Target, NADH dehydrogenase [ubiquinone] 1 alpha subcomplex assembly factor 3 from Mesangiospermae: MAVRQRTVALPNLIRSLRKECPKPASQAALPSLRRAFSLYDQINLIDNVPEDQLRFQRYTETGFTVNGVDYEGSLLCVGNLLMSWAPKKFPQITPDSLSIFRTVRPIPEILILGCGRHIEPVGPELRRFVRSTGMKLEVLDSRNATSTYNILNEEGRIVAAALLPYGISS

Starting minibinder, 66 residues: SDAKEDAVVASVLRKNLPFIQELFKPVSGLPVSVFERAKDSDGTPYAIEFVFIKGVLQSVSIEELQ

Here is the predicted structure of the unmutated complex.
Amino acid sequence: MAVRQRTVALPNLIRSLRKECPKPASQAALPSLRRAFSLYDQINLIDNVPEDQLRFQRYTETGFTVNGVDYEGSLLCVGNLLMSWAPKKFPQITPDSLSIFRTVRPIPEILILGCGRHIEPVGPELRRFVRSTGMKLEVLDSRNATSTYNILNEEGRIVAAALLPYGISS
Amino acid sequence: SDAKEDAVVASVLRKNLPFIQELFKPVSGLPVSVFERAKDSDGTPYAIEFVFIKGVLQSVSIEELQ
């Protein structure tokens, strides 16, 4: 059951990355900086790579299993980008906790908000924020949120999920 | 090996760093983990965690998947 995890030595990583900037005058070496690169963009540009599509396989009281990997705590996913999310309980979900949606493009059609064990009422400030982004808001308990995300994502829709672990109650 | 793992991490980061840095510039100073999966040249799968603060990489960890 023990899995070997290793912290990568940053000096070695930096050295490897430096090999990609040998020339002093190459502005053309940075066209990738003008275009967002993620697994989401790779699927759109090259080939559909089904194994890179995010799927929530399981949920637990404290976290989730996504694409065969167990994660603890709250998660935020946008397209193929999976991230830790700071809120640990429903009252901590604020417009600032969703600020990535001010900058992400393309904006998802819908944000699925997983409130933990039970659906929670979303106040007007958070609803106004989500409306201002152009996303529809779907508020669910986190079990139903993972199922709904999977269904919509697998239908090819651009969706996001902001999920508290199922064990969280307000 | 550590060398293969480091090469995988470098490859993933090179592809994604500009997007990550641009996306996180306006975000607060709290740490954010970005999670990726990747394979090395032999097809061995890995899970990678990049920790950022305001788009600046703080640490990277890698784990071979079973």

In the starting model, binder strand 3 pairs with the target's N-terminal stretch at R6 and V8, and strand 1 pairs with target L82 and S84. The binder's helix reaches from target R6, past L13 and L17, to a largely hydrophobic patch around I100. All structures and outcomes here are computational predictions, with nothing measured. Each step is compared with the baseline, the best design up to that point, and mutations are always in the binder.

The first step is R14Y/I62R. Binder R14 lies against target L17 and forms a salt bridge with E20, while I62 in strand 3 pairs with target R6 and touches V8. The variant is expected to be a far weaker binder, and it cannot be placed reliably. An arginine beside target R6 may be repelled, but either mutation could be responsible.

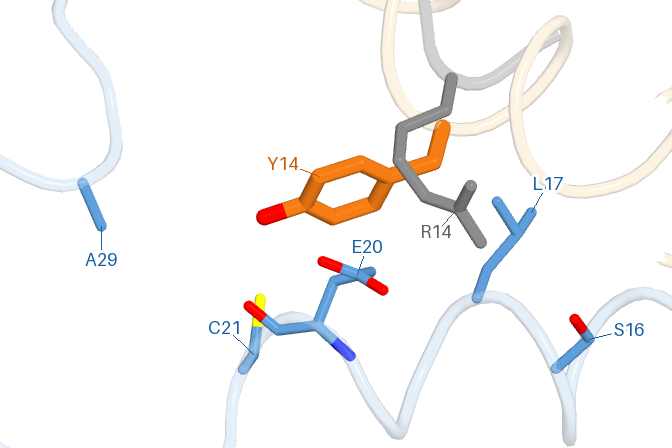
R14Y laid onto the earlier pose, with the old side chain gray, the new one orange, and target residues including L17 and E20 blue. Throughout, dashed lines are the polar contacts of just the one model drawn; only those that persist from model to model count as bonds in the text.

F24L changes a helix residue that rests on target M83 and I100. It outperforms the start by a wide margin in silico and becomes the baseline. The leucine keeps only the I100 contact, and binder V27 now reaches I100 too. The smaller side chain may let the adjoining loop settle closer.

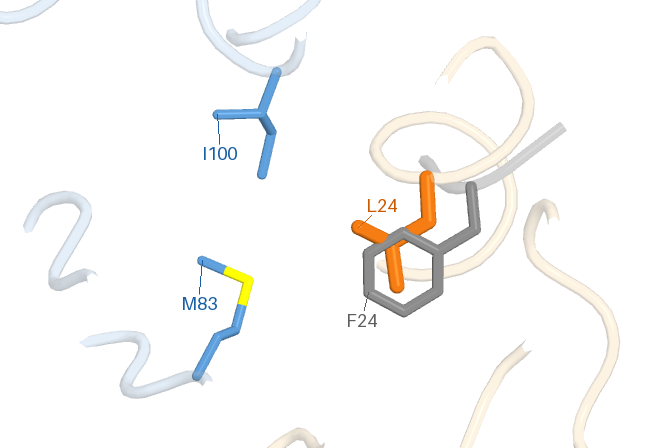
F24L with target M83 and I100.

A38L/K39L alters two strand 1 residues with no consistent target contact. The pair is predicted to be deleterious. Binder L38 finds no partner, L39 only grazes target D47, and I62 loses target V8. The added hydrophobic surface probably has nowhere to bury itself.

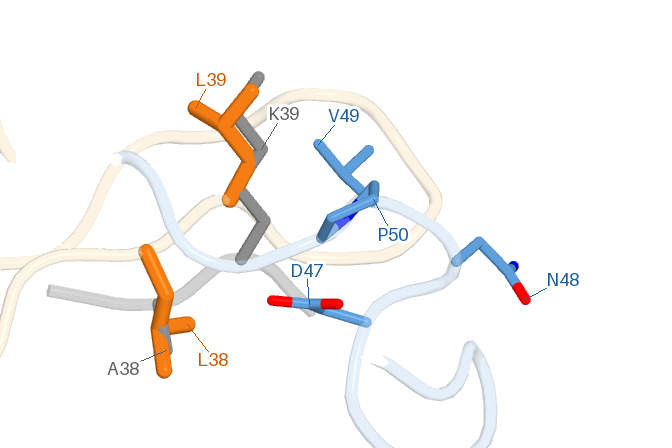
A38L/K39L near target D47, N48, V49 and P50.

R14M replaces the helix arginine, which in this baseline leans on target L17. The mutation is predicted to be neutral and is not kept. Methionine touches target L17 and I43, suggesting that a long, flexible side chain serves here even without a charge.

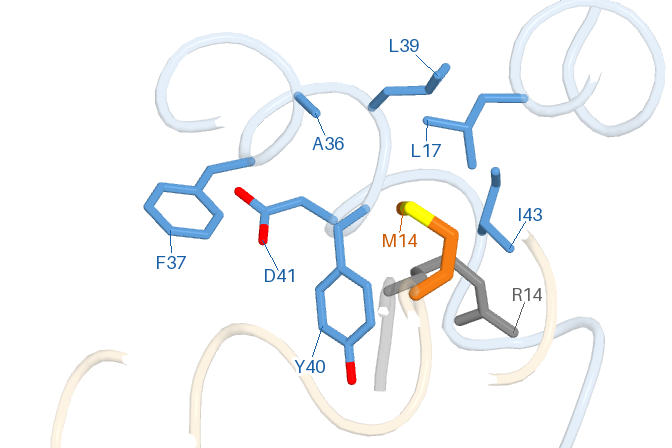
R14M with target residues including L17 and I43.

K39E reverses the charge of a strand 1 residue that has no lasting hold on the target. Predicted binding hardly moves, so the baseline stays. The glutamate is just as unengaged, as you might expect at the edge of an interface.

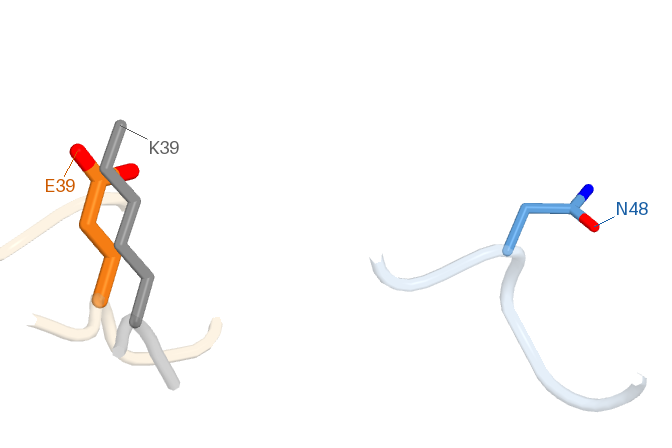
K39E near target N48.

S33H changes a strand 1 serine that hydrogen-bonds to target S84 through the backbone. This is expected to hurt badly. Histidine preserves those bonds and adds packing against S84, while binder I62 loses its packing on target R6. The ring may crowd the strand pairing, although the local contacts don't explain so large a penalty.

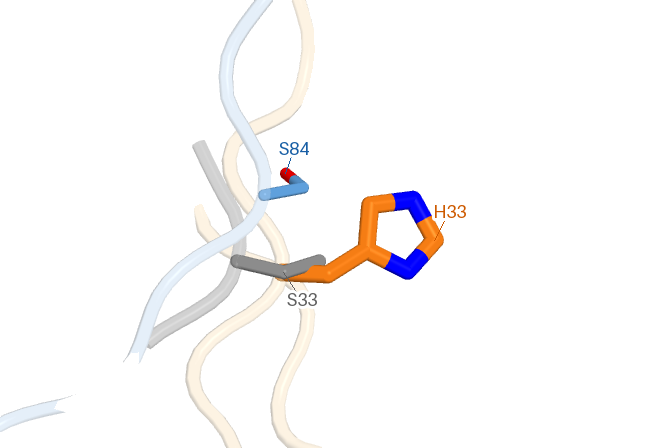
S33H with target S84.

V60M sits in strand 3, where the valine both pairs with and packs against target V8. The variant underperforms in silico. Methionine retains both interactions and extends to target L10, but binder D2 loses a salt bridge to target R4. A short, beta-branched residue probably suits this strand better, despite making fewer contacts.

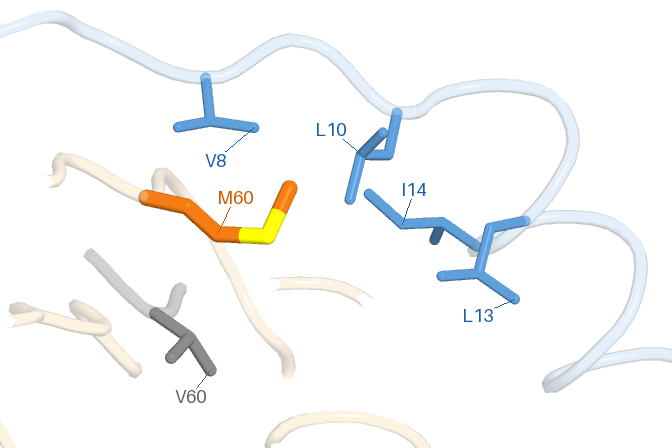
V60M with target V8, L10, L13 and I14.

E22L/P26Y combines a helix glutamate that has no regular partner with a loop proline resting on target T103. It is predicted to destabilize the complex severely. The binder shifts, with Y26 lodging among target V78, V104, P106 and I158, and L22 skimming target L81. Binder L23 and V27 both lose target I100, so accommodating the tyrosine may come at the expense of the existing hydrophobic patch.

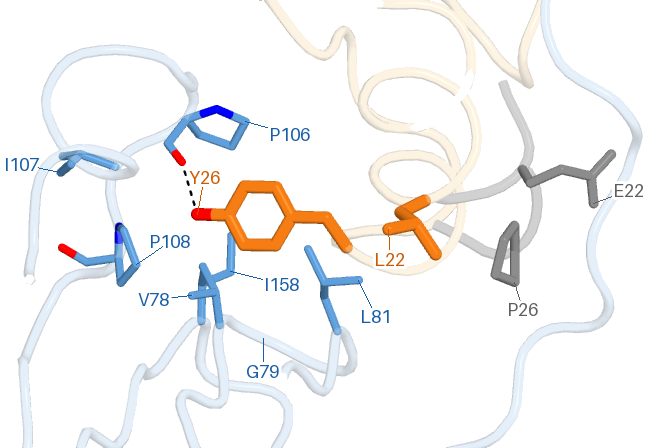
E22L/P26Y with the old binder laid onto the new pose, near target V78, L81, P106 and I158.

P26D changes that same proline on target T103, this time alone. It is expected to help and is carried forward. Aspartate only brushes T103, but binder F19 gains target L81 and binder L23 gains target M83. The benefit may be indirect, with a small polar residue freeing the loop so that the helix seats better.

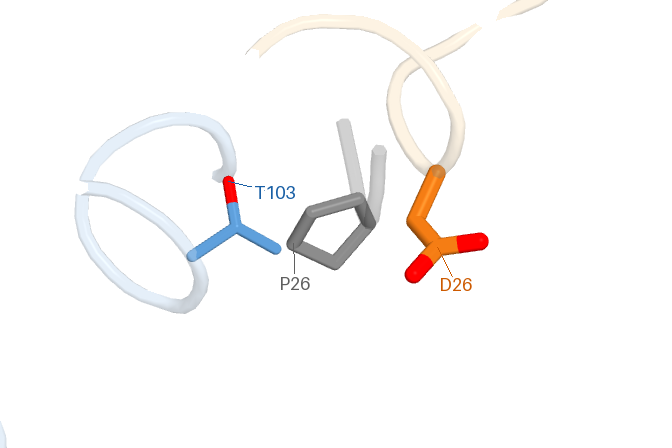
P26D with target T103.

F35M replaces a strand 1 ring nestled among target Y71, L82, M83 and S84. The result is expected to be a much weaker binder. Methionine keeps the backbone bond to L82 and most of those neighbors, but loses S84. This spot likely favors a broad, rigid aromatic face, particularly beside target Y71.

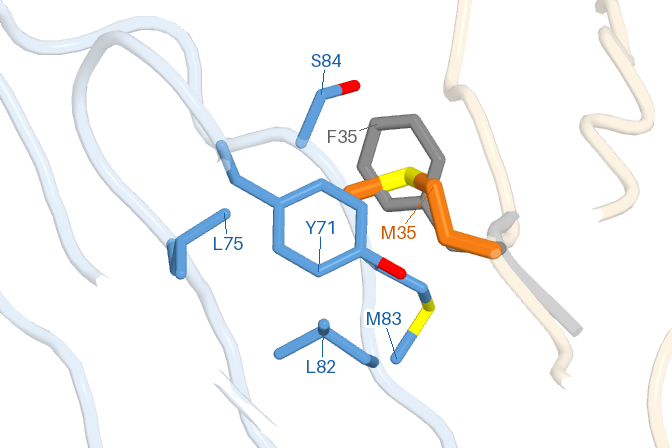
F35M with target Y71, L75, L82, M83 and S84.

E63S shortens a strand 3 residue lying against target Q5. It comes out about level in silico and is set aside. Serine still touches Q5, so the glutamate's length and charge seem dispensable.

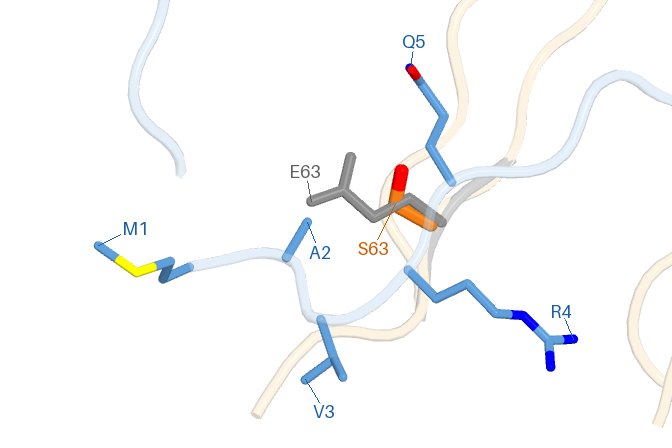
E63S with target M1 through Q5.

V34K puts a lysine in strand 1 where valine contacts target M83. It is predicted to be strongly deleterious, and no dependable bound arrangement emerges. A plausible cause is the cost of burying a charge against hydrophobic target residues.

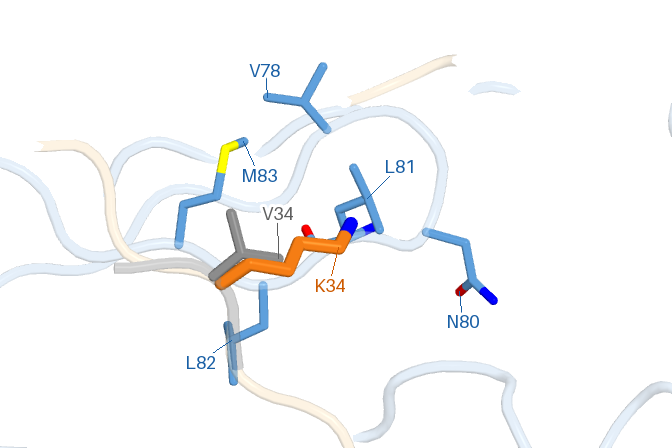
V34K laid onto the earlier pose, near target L81, L82 and M83.

I20W/E36I changes a helix residue and a strand 1 residue, each in marginal contact with target L81. The pair is predicted to be beneficial and joins the baseline. Binder W20 still only grazes L81, while I36 packs against target P50. Binder F19 also moves from target L81 to I43. Nonpolar packing on P50 is a reasonable explanation, but neither mutation is tested alone.

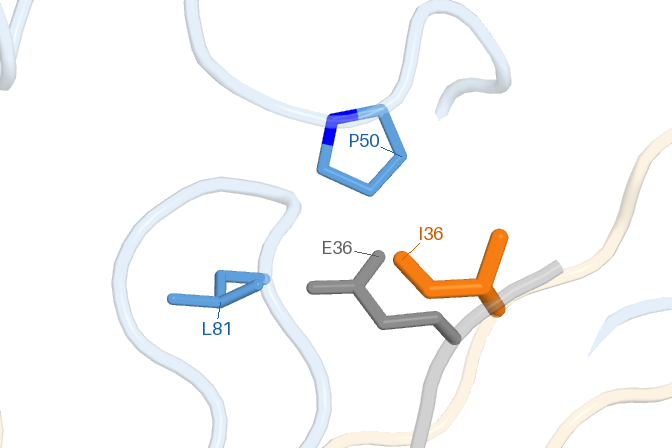
E36I with target P50 and L81.

V34I enlarges the valine, which now lightly touches target L81, L82 and M83. It is expected to make little difference, and valine stays. Isoleucine makes the same light contacts, suggesting that lysine's problem is its charge or shape, since a little extra bulk is tolerated.

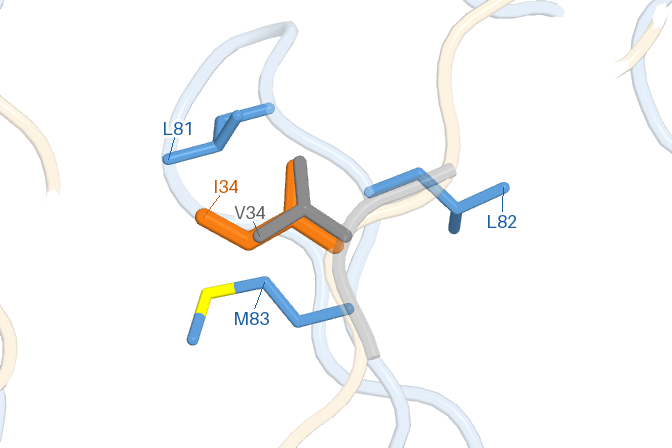
V34I with target L81, L82 and M83.

R37T removes a strand 1 arginine that hydrogen-bonds to the backbone of target N67 and lies against N67 and V69. The prediction is neutral, leaving the baseline unchanged. Threonine makes only glancing contact with target D52 and V69, so the arginine's interactions apparently add little overall.

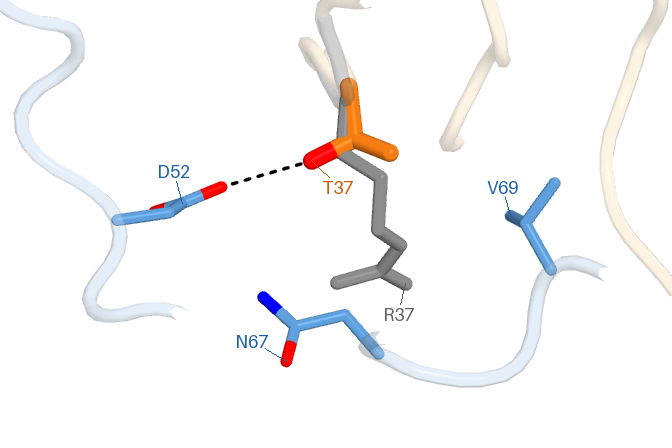
R37T with target D52, N67 and V69.

E5Q neutralizes a helix glutamate that forms salt bridges with target R4 and R6. It performs much like the baseline in silico and is not adopted. Glutamine still hydrogen-bonds to R6, and binder D2 and D6 probably supply enough negative charge.

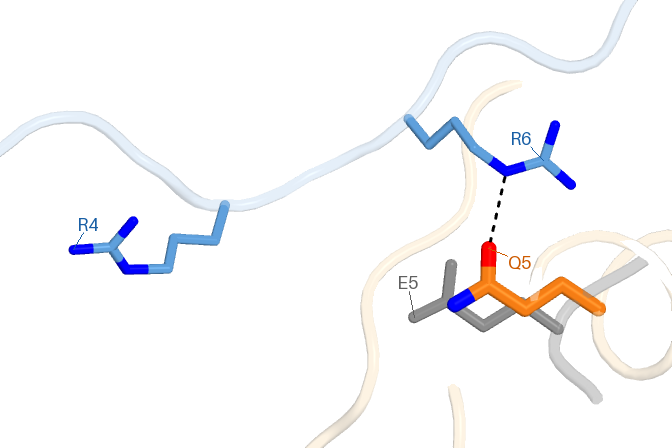
E5Q with target R4 and R6.

E22D trims a helix residue at the fringe of target I43 and T103. It is expected neither to help nor to hurt, and glutamate remains. Aspartate has no persistent contact, which fits a mostly exposed position.

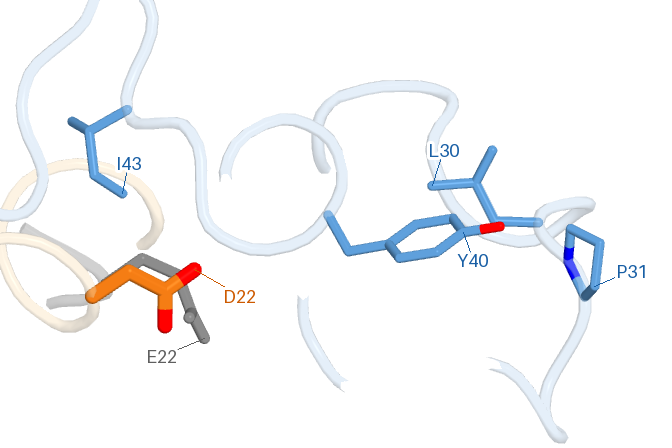
E22D near target L30, P31, Y40 and I43.

I62L/E64K changes strand 3, where binder I62 pairs with target R6 and packs against R6 and V8, and binder E64 skims target V3 and R4. The combination is predicted to be neutral and is not retained. Leucine keeps the backbone bond but loses the packing, and lysine just reaches R4. The strand pairing may matter more here than the exact side-chain fit.

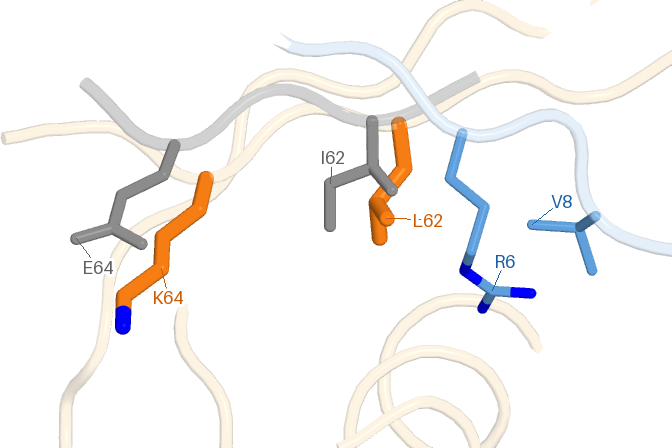
I62L/E64K with target R6 and V8.

The best design of the series carries I20W/F24L/P26D/E36I. It is expected to be a far stronger binder than the start, and its interface is modelled with confidence.

Its sequence: SDAKEDAVVASVLRKNLPFWQELLKDVSGLPVSVFIRAKDSDGTPYAIEFVFIKGVLQSVSIEELQ

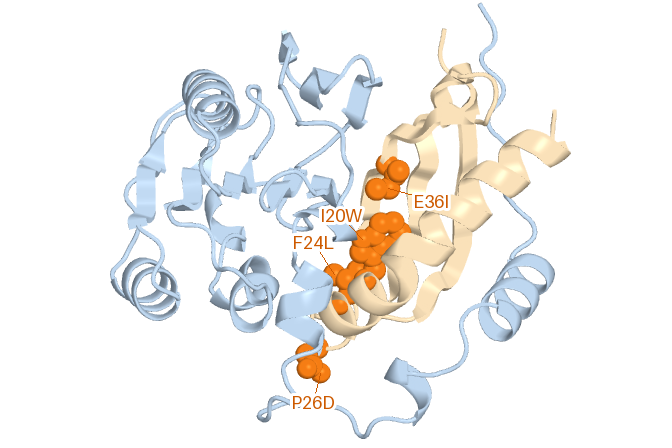
The whole final complex, with the target pale blue, the binder pale orange, and side chains that differ from the start as orange spheres.

For this target, the predictions favor a binder that pairs backbones in two places: S33 and F35 with target S84 and L82, and V60 and I62 with target V8 and R6. Along those binder strands they favor a small residue at 33, a beta-branched hydrophobe at 34, an aromatic ring at 35, valine at 60 and an aliphatic residue at 62. Binder L23 and V27 cover target I100, best supported by leucine at 24 and aspartate at 26, while W20 and I36 are favored as a pair. Acidic residues early in the helix complement target R4 and R6, though the charge at 5 can be spared. Binder positions 14, 22, 37, 39 and 63 each tolerate at least one substitution.

The predictions argue against lysine at 34, extra bulk at 33 or 60, and losing the ring at 35. They also disfavor the combinations R14Y/I62R, A38L/K39L and E22L/P26Y. Be wary of a larger side chain that gains contacts of its own while loosening those elsewhere in the interface.